# Fitting a minibinder to Thalassospira MutT

How does a small helical protein hold a surface that mixes charged and oily groups? The site on our target, the DNA mismatch repair protein MutT from Thalassospira, combines a helix bearing tyrosines, arginines and acidic residues with a partly hydrophobic loop. Covering nonpolar atoms is favorable, but a charged group stripped of water needs a new partner.

Target sequence: MAGPIFGTPRMGQSYNVQDCVYAVIKRENGDVAVARTPKGIVLLGGGVEDGESERDALYREAYEESGYRAHILSRLGFASQYVNNAAKDRFRLKRATFFLCELTEKIGPPVDQDHELLWLPYKEAHESLIRPFHRWALEFVR

Starting binder, 66 residues: MRLDYSRFARRYGRKAARYLIRYLIFLEEMAREEGGSSAWTRRARKLRAFLKNRGYDIERYKRELA

All structures and binding outcomes here are computed rather than measured. Each trial alters the template, meaning the best design so far, and is compared with it.

## Trial 1: Asp4Ser

Binder Asp4, in the opening loop, only grazes target Gln113. Set against the template, the Asp4Ser variant is a weaker predicted binder. Serine finds no lasting partner, and binder Arg7 and Arg22 lose contacts with target Gln113 and Tyr63, respectively, suggesting an indirect effect. Aspartate stays.

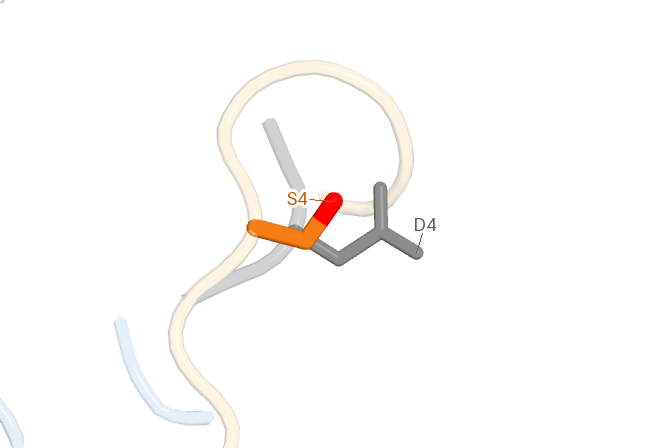
Asp4Ser, with the old side chain gray and the new one orange; target residues, blue in close-ups, are too distant to appear here. Dashes in these pictures mark polar contacts in a single prediction; some don't hold up in repeat predictions, and the text doesn't count them.

## Trial 2: Ser6Ala

Ser6, in the binder's first helix, has no stable target contact. When you put Ser6Ala into the binder, predicted affinity roughly holds. Alanine makes no stable contact either, which probably explains the tolerance. The template keeps serine.

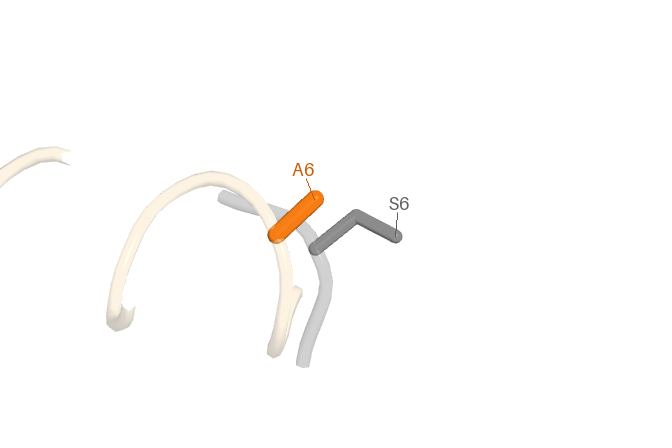
Ser6Ala, with no target residue near enough to draw.

## Trial 3: Arg22Gly

Arg22, in the binder's second helix, lies against target Ile107 and makes a backbone hydrogen bond to target Tyr63. The computed verdict on Arg22Gly is improved binding, and the variant becomes the template.

Glycine keeps the hydrogen bond while the binder repositions. Binder Tyr12 and Tyr19 now reach target Gln113, and binder Ile25 meets target Ile107, although binder Leu3, Tyr5 and Arg7 give up some packing. Glycine usually destabilizes a helix, but removing a long side chain here plausibly allows a better fit.

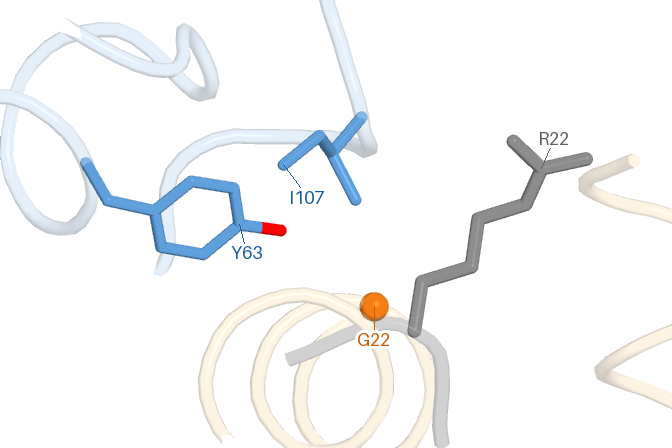
Arg22Gly beside target Tyr63 and Ile107.

## Trial 4: Phe26Ser

Phe26, in the binder's second helix, nestles among target Tyr59, Arg60, Tyr63 and Ile107. The modelled grip of the Phe26Ser variant loosens greatly. No reliable bound arrangement emerges, probably because a small polar side chain cannot replace the ring's broad packing. Phenylalanine stays.

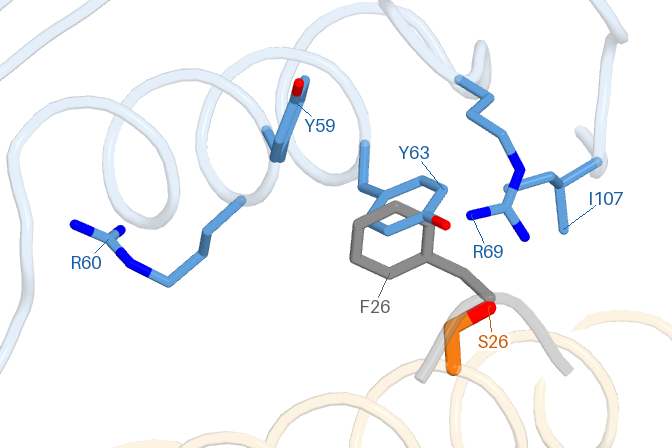
Phe26Ser with target Tyr59, Arg60, Tyr63, Arg69 and Ile107.

## Trial 5: Ile25Tyr

Ile25, in the same binder helix, rests on target Ile107. The Ile25Tyr substitution reduces predicted affinity and is dropped. Tyrosine touches the same residue, so the contacts alone do not explain the loss.

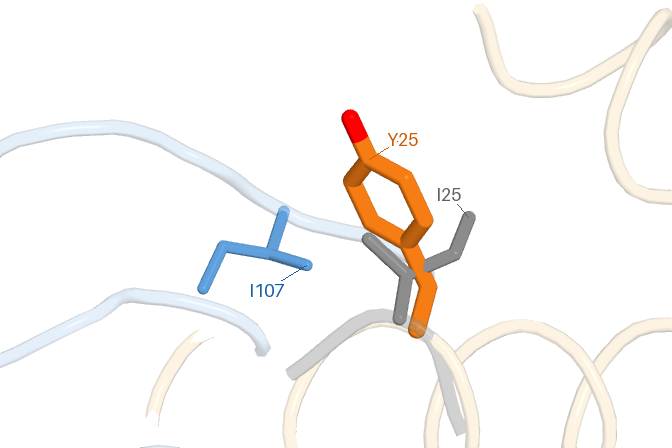
Ile25Tyr next to target Ile107.

## Trial 6: Met1Ser

The binder's first residue, Met1, hydrogen-bonds through its backbone to target Glu61. In predicted binding, the Met1Ser variant is essentially unchanged. Serine only brushes nearby charged target residues, suggesting that this terminal bond contributes little. Methionine remains.

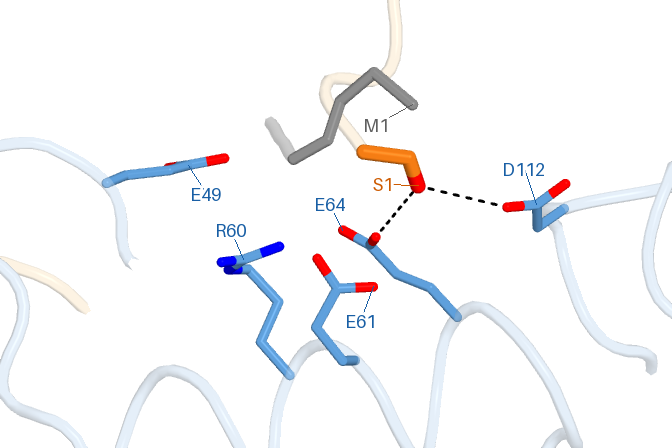
Met1Ser with target Glu49, Arg60, Glu61, Glu64 and Asp112.

## Trial 7: Phe26Met

The ring of binder Phe26 spans target Tyr59, Arg60, Tyr63 and Ile107. Compared with the template, the Phe26Met variant is predicted to be a far weaker binder and is discarded.

Methionine contacts target Tyr63 and Arg69, but the binder shifts and loses the packing gained with Arg22Gly. New contacts from binder Leu3 and Arg7 apparently cannot compensate. With serine also costly, the likely requirement is a broad, flat ring, beyond mere hydrophobicity.

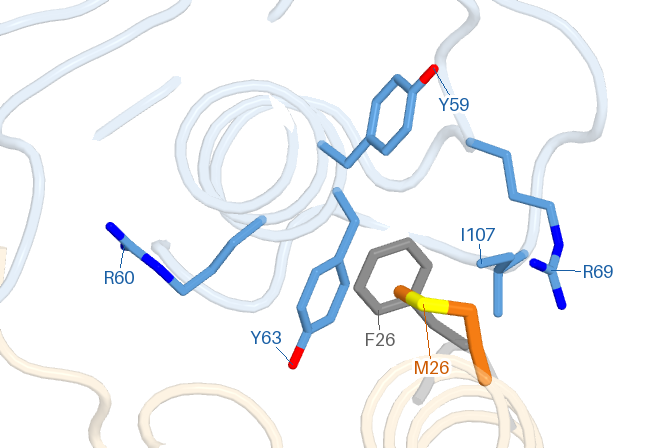
Phe26Met among target Tyr59, Arg60, Tyr63, Arg69 and Ile107.

## Trial 8: Leu3Val

Leu3, in the binder's opening loop, leans on target Val111. With Leu3Val in the binder, computed affinity falls, so leucine stays. Valine touches target Glu64 and Val111, but the binder moves, trading the packing of its Tyr12, Tyr19 and Ile25 for contacts through its Arg7 and Phe8. The shorter side chain may favor a poorer overall placement.

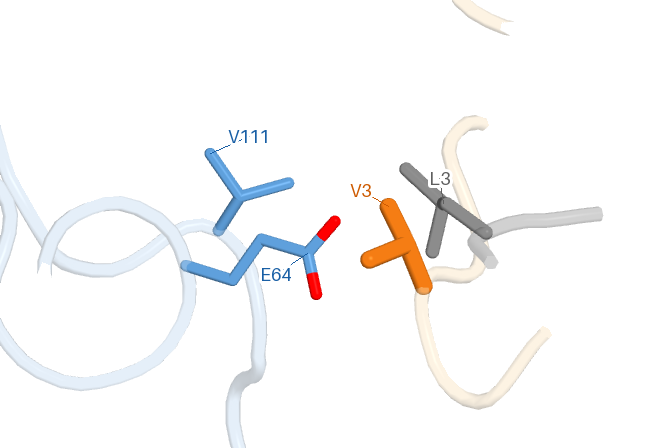
Leu3Val with target Glu64 and Val111.

## Trial 9: Glu34Asp

Glu34, in the loop after the binder's second helix, forms a salt bridge with target Arg55. The predicted verdict on Glu34Asp is largely unchanged binding. Aspartate sits near the like charge of target Asp56 but preserves the bridge, which may be enough. The change is not kept.

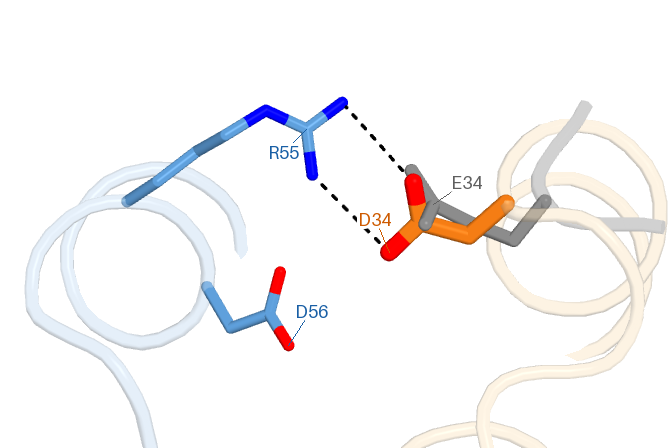
Glu34Asp with target Arg55 and Asp56.

## Trial 10: Glu34Tyr

This change removes the charge that pairs binder Glu34 with target Arg55. The predicted grip of the Glu34Tyr variant tightens, making it the template. Tyrosine packs against that arginine, while binder Phe26 exchanges target Tyr59 for Arg69. An aromatic ring against arginine may be worth more than a salt bridge competing with water.

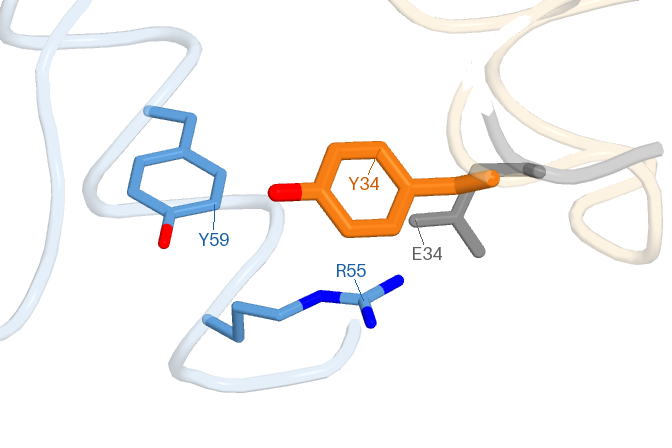
Glu34Tyr beside target Arg55 and Tyr59.

## Trial 11: Phe8Val

Phe8, in the binder's first helix, presses on target Val111. The Phe8Val substitution lowers modelled affinity. Valine makes no persistent target contact and is presumably too short to span the gap. Phenylalanine is retained.

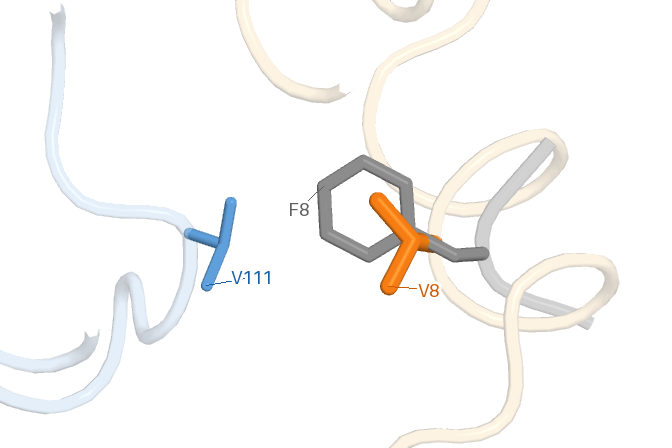
Phe8Val with target Val111.

## Trial 12: Trp40Tyr

Trp40, in the binder's third helix, covers target Asp56, Tyr59 and Arg60 and hydrogen-bonds to the aspartate. Binding of the Trp40Tyr variant is predicted to be impaired, so tryptophan stays. Tyrosine still touches target Asp56 and hydrogen-bonds to both its side chain and backbone, but misses the other residues. The larger ring's coverage seems to outweigh extra hydrogen bonding.

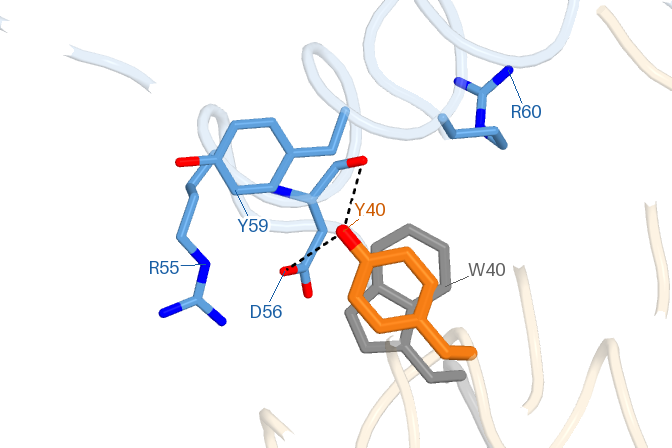
Trp40Tyr with target Arg55, Asp56, Tyr59 and Arg60.

## Trial 13: Met1Ser

In the current template, binder Met1 touches target Val111 and Asp112, besides its backbone bond to target Glu61. Against this template, the Met1Ser variant is a roughly equivalent predicted binder. Serine keeps the bond without the packing, which therefore seems dispensable. The template stands.

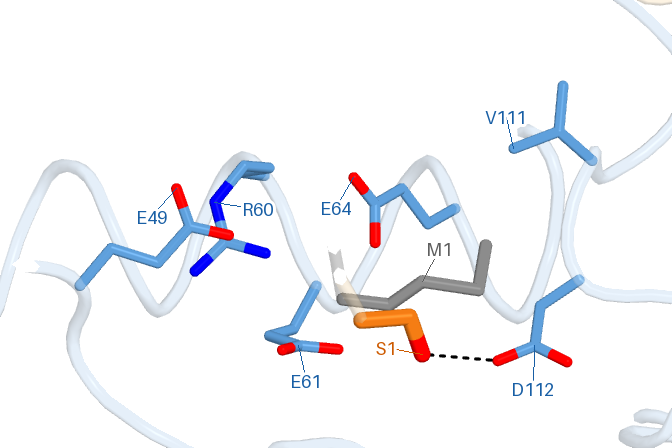
Met1Ser near target Glu61, Val111, Asp112 and their neighbors.

## Trial 14: Phe8Arg

Binder Phe8 makes a nonpolar contact with target Val111. When you put Phe8Arg into the binder, expected affinity falls steeply. The variant cannot be placed on the target with confidence and is set aside. Arginine has length, but its charge probably suits this spot poorly. Together with Phe8Val, this suggests a need for both reach and hydrophobicity.

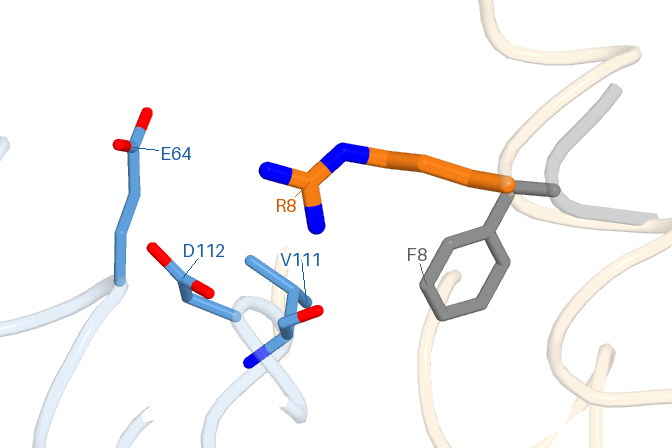
Phe8Arg laid onto the template's pose, with target Glu64, Val111 and Asp112.

## Trial 15: Glu29Leu

Glu29, in the binder's second helix, forms a salt bridge with target Arg69 but lies near target Glu105. The computed verdict on Glu29Leu is about the same binding. Leucine just skims target Ile107, and binder Phe26 loses contact with that residue. Removing an attraction and a repulsion together may roughly cancel out. Glutamate stays.

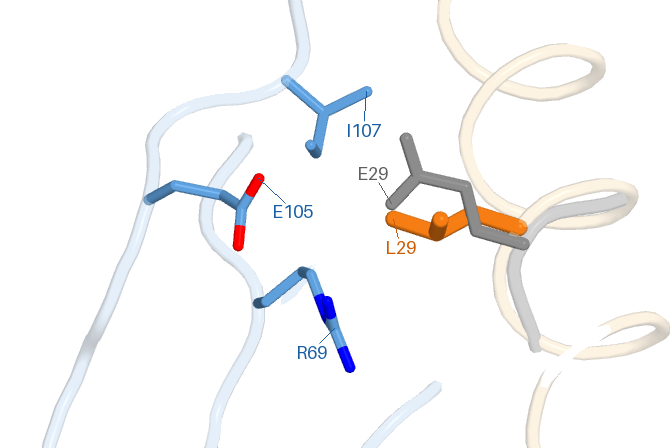
Glu29Leu with target Arg69, Glu105 and Ile107.

## Trial 16: Gly35Pro and Asn53Arg

Neither binder Gly35, in a loop, nor binder Asn53, in the third helix, has a steady partner on the target. The modelled grip of the double variant tightens, and both changes enter the template.

Neither new residue engages the target steadily, but binder Ser37 gains a hydrogen bond to target Arg55. Proline might stiffen the loop, and arginine might complement the acidic site from a distance. The trial cannot separate their contributions.

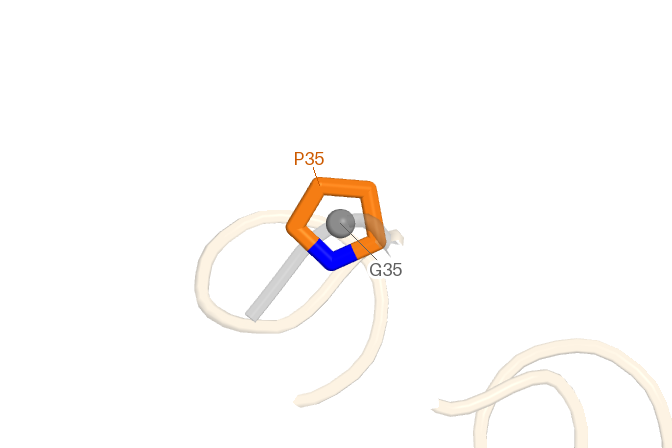
Gly35Pro, with no target residue close enough to show.

## Trial 17: Phe8Val and Gly22Arg

Binder Phe8 rests on target Val111, and the backbone of binder Gly22 hydrogen-bonds to target Tyr63. Together, Phe8Val and Gly22Arg sharply reduce predicted affinity, and neither is kept. Valine loses the contact, while arginine lacks the bond and only grazes target Tyr63 and the nearby loop. Phe8Val alone is unfavorable on an earlier template, so both changes may contribute.

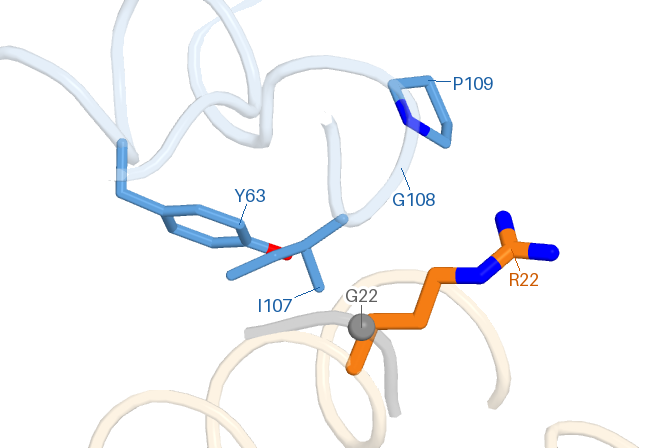
Gly22Arg in the double variant, with target Tyr63, Ile107, Gly108 and Pro109.

## Trial 18: Gly22Arg

Here binder Gly22, with its backbone bond to target Tyr63, changes alone. In predicted binding, the Gly22Arg variant is severely impaired, so glycine stays.

Arginine lies against target Ile107 and hydrogen-bonds to its backbone, but the binder shifts. Its Tyr5 and Arg7 gain contacts, while its Met1 loses backbone bonds and its Tyr12 leaves target Gln113. This reversal supports the inference that arginine's bulk obstructs the better placement.

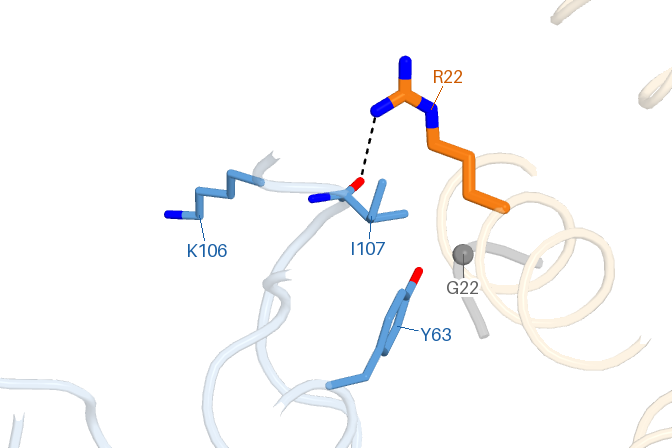
Gly22Arg with target Tyr63, Lys106 and Ile107.

## Trial 19: Tyr12Arg

Tyr12, in the binder's first helix, sits against target Gln113. Set against the template, the Tyr12Arg variant is predicted to bind about equally well. Arginine keeps the packing and adds a hydrogen bond to the same glutamine, so either side chain apparently serves. Tyrosine remains.

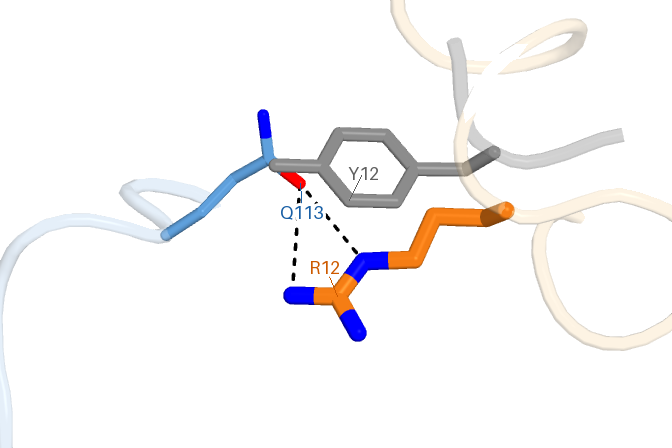
Tyr12Arg beside target Gln113.

## The final design and what the target asks for

The best design carries Arg22Gly, Glu34Tyr, Gly35Pro and Asn53Arg. It is predicted to bind far better than the starting binder, and its interface is modelled with confidence.

Final sequence: MRLDYSRFARRYGRKAARYLIGYLIFLEEMAREYPGSSAWTRRARKLRAFLKRRGYDIERYKRELA

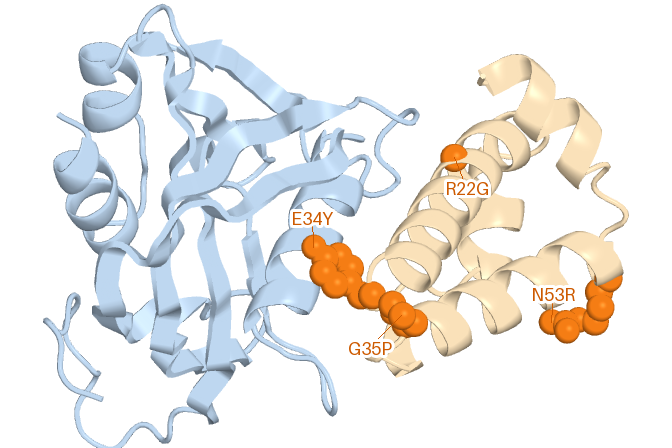
The final complex, with the target pale blue, the binder pale orange and side chains that differ from the start as orange spheres.

Along the target's helix, the predictions favor large aromatic side chains. Binder Phe26 lies among target Arg60, Tyr63, Arg69 and Ile107, binder Trp40 covers target Asp56, Tyr59 and Arg60, and binder Tyr34 meets target Arg55 and Tyr59. Binder Tyr23 and the salt bridges of binder Glu33 and Arg43 also belong to the interface, but their importance is untested.

Against the target's loop, the predictions favor nonpolar side chains of suitable reach: binder Leu3 and Phe8 on target Val111, and binder Ile25 on target Ile107. They prefer glycine to arginine at binder position 22, and support binder Pro35 and Arg53 as a pair. Binder positions 1, 6, 12 and 29 tolerate the replacements tried.

They argue against shrinking or removing the binder's rings at positions 8, 26 and 40, placing arginine at 8 or 22, and making the Leu3Val, Asp4Ser or Ile25Tyr changes. Judge each side chain by how the whole binder settles, since a gain in local contacts can accompany weaker predicted binding.